# Designing a minibinder for a Zn-ribbon OB-fold protein

The starting design is a 71-residue minibinder that meets its target, a Zn-ribbon domain-containing OB-fold protein from Burkholderiaceae, through two strands and a helix.

Target sequence: MFVPREEGVALLTSCCDACGQVFFPRRQQCLKCGGATRDTEVGPAGRLFSFSTVHMPTVHFKPPYSVGLIELDDGLRIFSPISREEGQAFAVGMPMHARPRVLWTDESGEVDGFEFVPA

Starting design: DPNKIYWRINFKYKDGKEIKTGLLTAVFDKKEKTGKLVVLKGGYTLTIKVKDVTLQDVETMIDVLLPIFRN

From the binder's third and fourth strands, V39, K41 and Y44 gather around target loop residue M56, while L46 rests on target V54. The binder's helix lays T60, M61, V64 and L65 against target F79, and binder D57 forms a salt bridge with target R77.

All structures and outcomes here come from prediction, not measurement, so real binding may differ. Substitutions refer to the binder, and each variant is built on and compared with the baseline, the best design so far.

## 1. V53M

Against the baseline, the V53M variant loses heavily on predicted affinity. Binder V53 sits in a loop and only grazes target F49, L69 and R77. With methionine there, the binder cannot be placed reliably, perhaps because the longer side chain has no room.

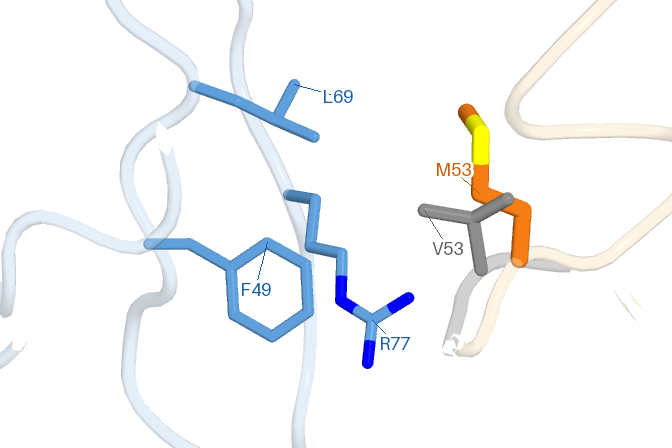
V53M near target F49, L69 and R77, with the old side chain in gray, the new one in orange and target residues in blue. These views use one predicted model apiece and draw its polar contacts as dashes; the discussion ignores those that don't recur across predictions.

## 2. T45Y

The T45Y change seems to hurt predicted binding. Binder T45, on the fourth strand, just brushes target M56, and the tyrosine variant has no dependable docked position. So light an original contact does not explain the loss.

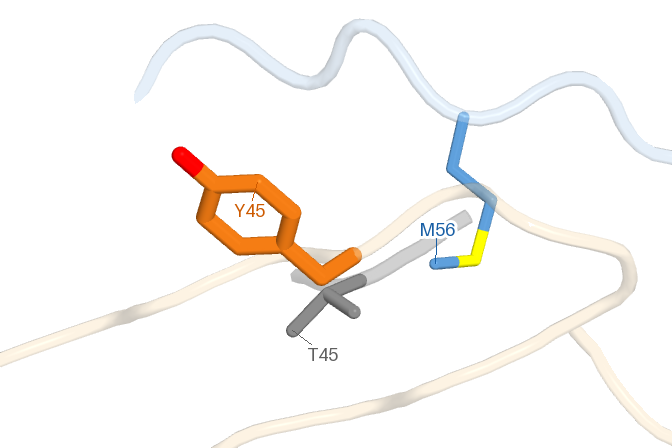
T45Y beside target M56.

## 3. K41R

The K41R variant is predicted to bind the target better than the baseline. Lysine on the third strand lies against target M56 and hydrogen-bonds to the backbone of P57. Arginine keeps both interactions and also reaches target T58, so its broad guanidinium group probably covers more of this loop. K41R joins the baseline.

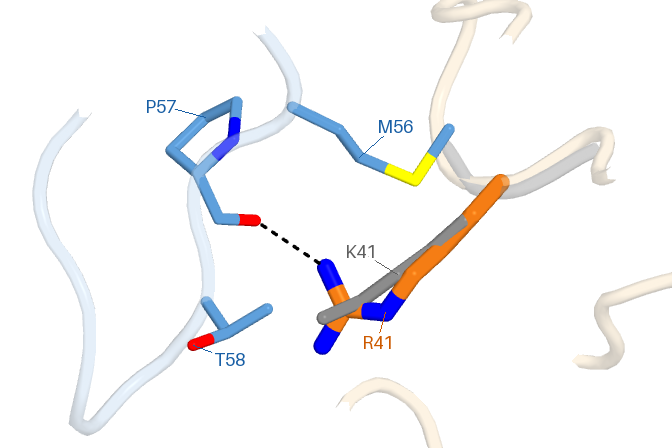
K41R with target M56, P57 and T58.

## 4. Y44R

Against the baseline, Y44R roughly ties on predicted affinity. Like tyrosine, arginine lies along target M56 and P57, and it adds a hydrogen bond to the target's H55 backbone. That bond may only offset the loss of the aromatic ring. Y44 stays.

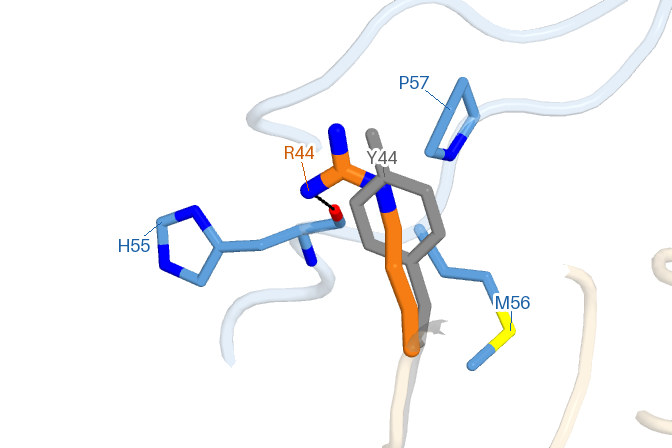
Y44R with target H55, M56 and P57.

## 5. V53W+L65N

The V53W+L65N change seems to hurt predicted binding badly, leaving no trustworthy bound arrangement. Tryptophan adds bulk where valine skims target F49, L69 and R77, while asparagine puts a polar amide where leucine meets target F79. The V53M result makes crowding plausible, but either substitution could be responsible.

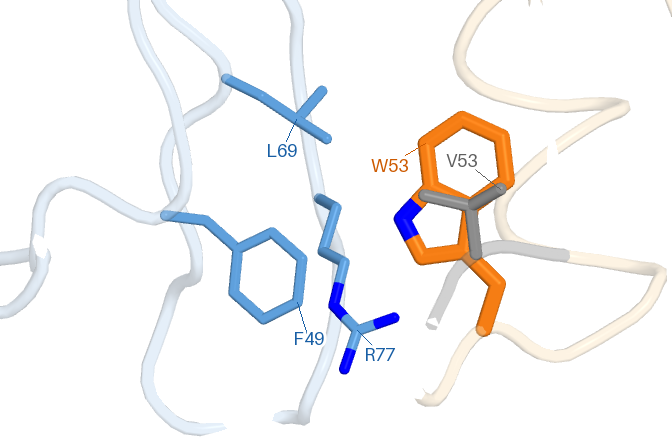
V53W near target F49, L69 and R77.

## 6. T60A+P67F

T60A+P67F is expected to be a better binder than the baseline. Threonine 60 on the helix touches target I78 and F79, whereas alanine keeps only a glancing contact with F79. Proline 67 has no consistent partner, but phenylalanine settles against target L103 and W104. Binder I68 also gains target Y65, and binder N71 gains W104.

The ring may exploit an unused hydrophobic patch, and replacing proline may steady the helix, although neither substitution is tested alone. Both enter the baseline.

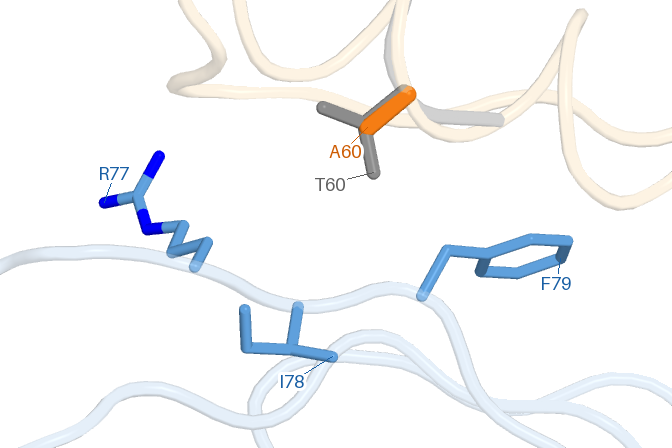
T60A near target R77, I78 and F79.

## 7. R41K+M61R

R41K+M61R falls far behind the baseline on predicted affinity, with no reliable placement. The first substitution undoes the earlier gain at the target's M56 loop. The second puts a charge where methionine nestles against target L69 and F79. Since the starting design docks with lysine 41, burying that charge is the likelier problem, though M61R is not isolated.

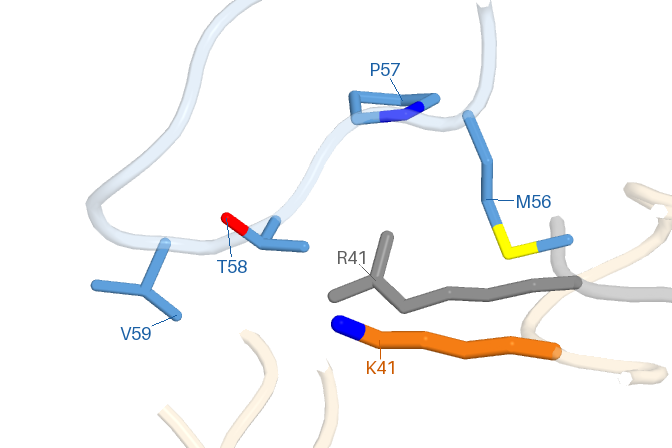
R41K beside target M56, P57, T58 and V59.

## 8. K17D

The K17D change seems to do little to predicted binding. Neither lysine nor aspartate in this binder loop makes lasting contact with the target, which probably explains why reversing the charge matters so little. K17 stays.

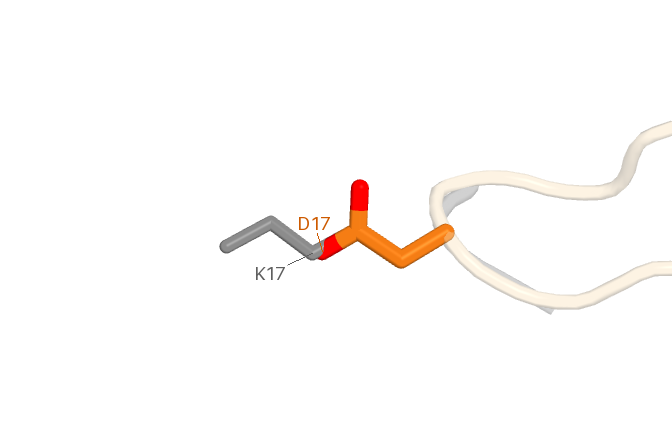
K17D, with no target residue close enough to draw.

## 9. F28Y+R41Y

F28Y+R41Y is modelled as a worse binder than the baseline. Position 28, on the second strand, stays clear of the target with either ring. Tyrosine 41 retains arginine's contacts with target M56 and T58 and the bond to the P57 backbone, and also leans on P57. Binder L46 gains target M56, while binder F69 loses target V54. These mixed shifts do not clearly account for the decline or assign it to either substitution.

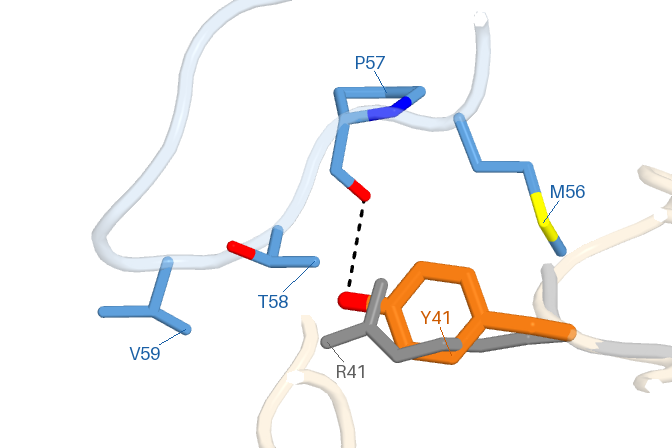
R41Y with target M56, P57, T58 and V59.

## 10. V64I

Against the baseline, V64I loses on predicted affinity. Both side chains press on target F79 from the helix, so the contacts offer no explanation. The fit may simply be too snug for an extra carbon.

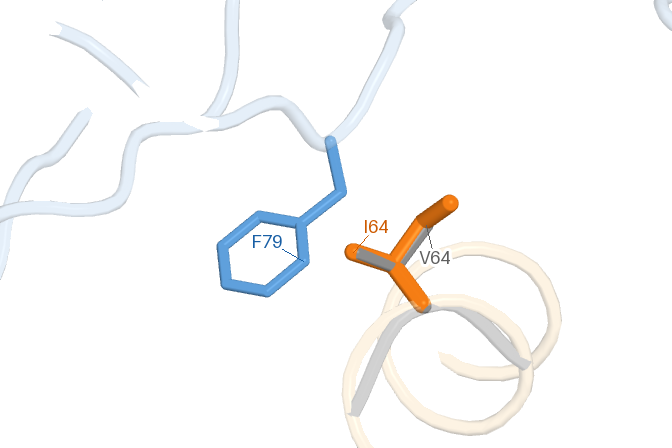
V64I against target F79.

## 11. T45L+D57G

The T45L+D57G change seems to hurt predicted binding severely, and the binder finds no convincing position. Glycine cannot make aspartate's salt bridge to target R77 and tends to loosen helices. That is a plausible cause, but leucine also replaces T45 beside target M56, where tyrosine has already fared poorly.

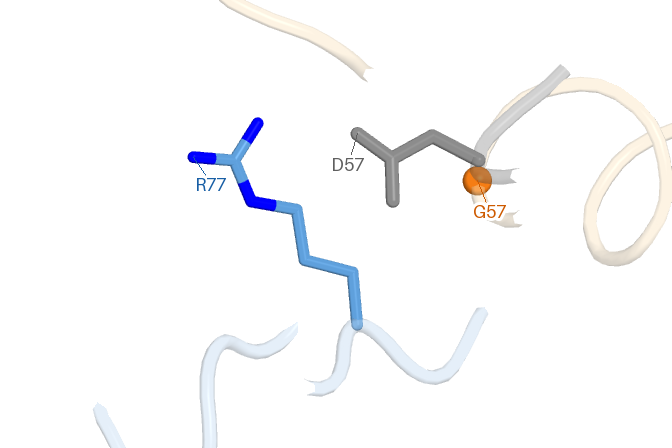
D57G beside target R77.

## 12. T45F+N71S

T45F+N71S is predicted to bind about as well as the baseline. Phenylalanine 45 skims target M56 as threonine does, and serine at the binder's C-terminus keeps asparagine's contact with target W104. An aromatic ring can therefore fit at 45 in this context, so bulk alone is unlikely to explain T45Y. Neither substitution is kept.

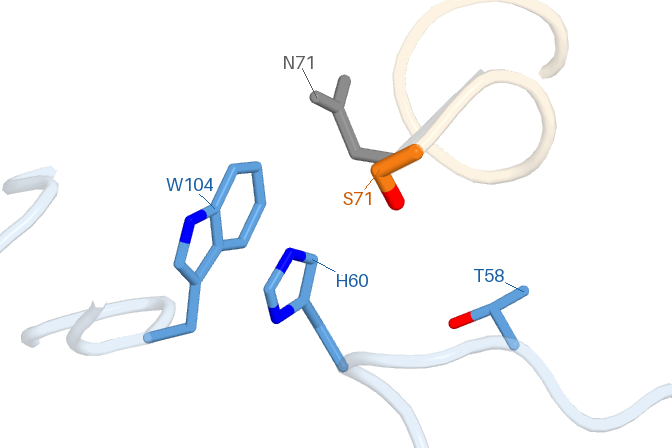
N71S near target T58, H60 and W104.

## 13. F69L

Against the baseline, F69L wins on predicted affinity. Phenylalanine near the end of the helix touches target V54, M56 and T58, while leucine keeps only M56. The contacts do not explain the gain, though a smaller hydrophobic side chain may let the helix sit more comfortably. F69L joins the baseline.

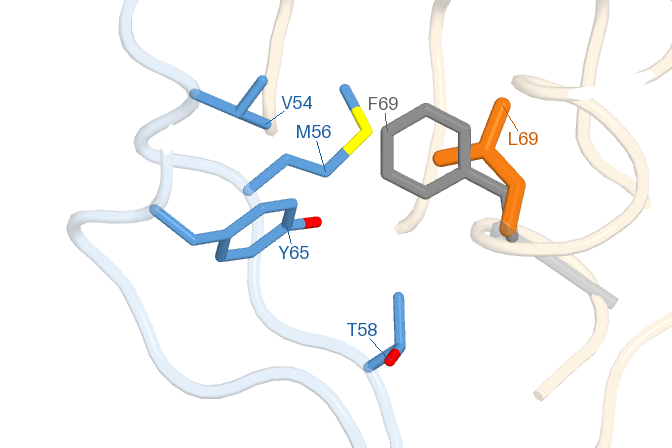
F69L among target V54, M56, T58 and Y65.

## 14. N71Y

The N71Y change seems to hurt predicted binding sharply. In the baseline, binder N71 touches target W104 and makes a backbone-to-backbone hydrogen bond with target H60. Tyrosine lies against H60 and W104, but the bond moves to target V59, and binder I68 loses target Y65. The large ring may displace the end of the helix, which would fit the tolerance of the small serine.

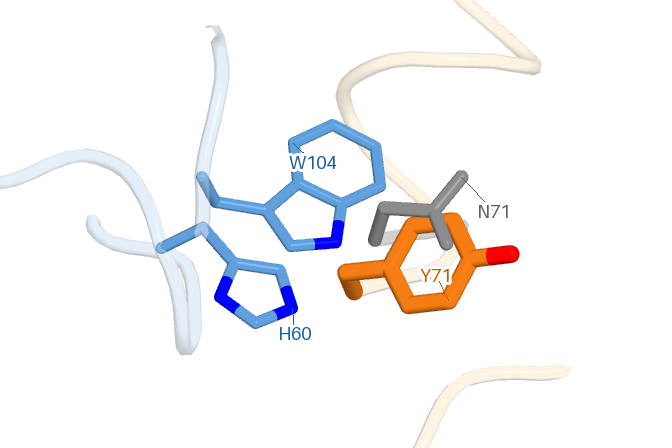
N71Y with target H60 and W104.

## 15. L65M

L65M is expected to be about as good a binder as the baseline. Methionine keeps leucine's contact with target F79 and extends to target V67. Binder L46 gains target M56, but binder Q56 loses a hydrogen bond to the target's V22 backbone. These changes may cancel, and L65 stays.

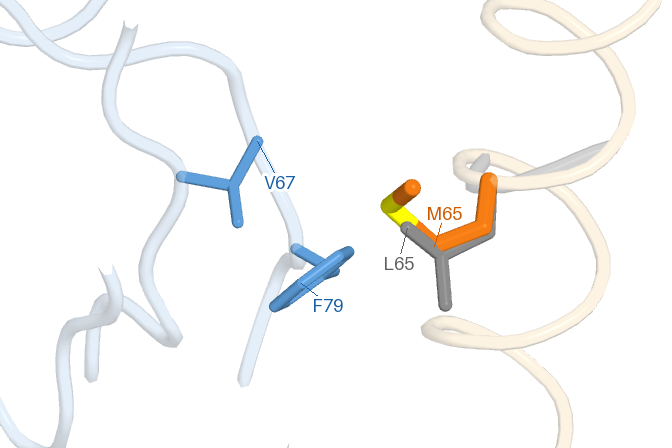
L65M with target V67 and F79.

## 16. Q56L+L65M

Against the baseline, Q56L+L65M roughly ties on predicted affinity. Glutamine 56 hydrogen-bonds to target Q21 and the V22 backbone, whereas leucine rests on target F23. Methionine 65 again reaches target V67, and binder L46 again gains target M56. Because L65M alone also ties, trading glutamine's polar bonds for a hydrophobic contact appears about neutral. Neither substitution is kept.

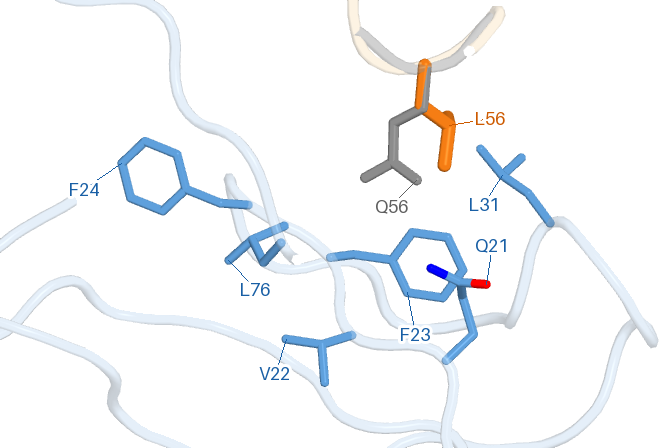
Q56L near target Q21, V22 and F23.

## The resulting design

The best design overall carries K41R+T60A+P67F+F69L. It is predicted to bind far better than the starting design, with a confidently modelled interface.

Final sequence: DPNKIYWRINFKYKDGKEIKTGLLTAVFDKKEKTGKLVVLRGGYTLTIKVKDVTLQDVEAMIDVLLFILRN

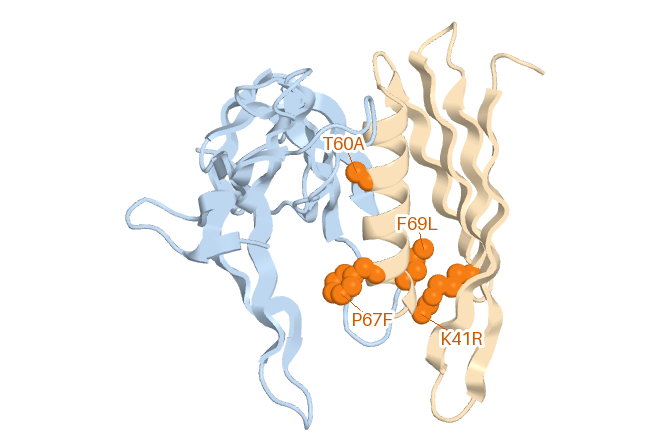
The final complex, with the target in pale blue, the binder in pale orange and side chains that differ from the start as orange spheres.

## What this target wants

Around target M56, the predictions favor a cluster of binder V39, R41, Y44 and L69, with L46 nearby on target V54. Arginine outperforms lysine at 41 and is also tolerated at 44. At 69, leucine is preferred to phenylalanine despite touching less.

On target F79, they favor closely fitted hydrophobic side chains: methionine at binder position 61, valine rather than isoleucine at 64, and leucine or methionine at 65. Phenylalanine at 67, against target L103 and W104, is favored together with alanine at 60, while binder I68 covers target F61 and Y65. The best design also keeps binder D57 paired with target R77, whereas binder position 56 appears to accept glutamine or leucine.

The predictions argue against enlarging binder V53 and against tyrosine at 45 or 71. Polar or charged residues at 61 and 65, and glycine at 57, also look risky, though each appears only alongside another substitution.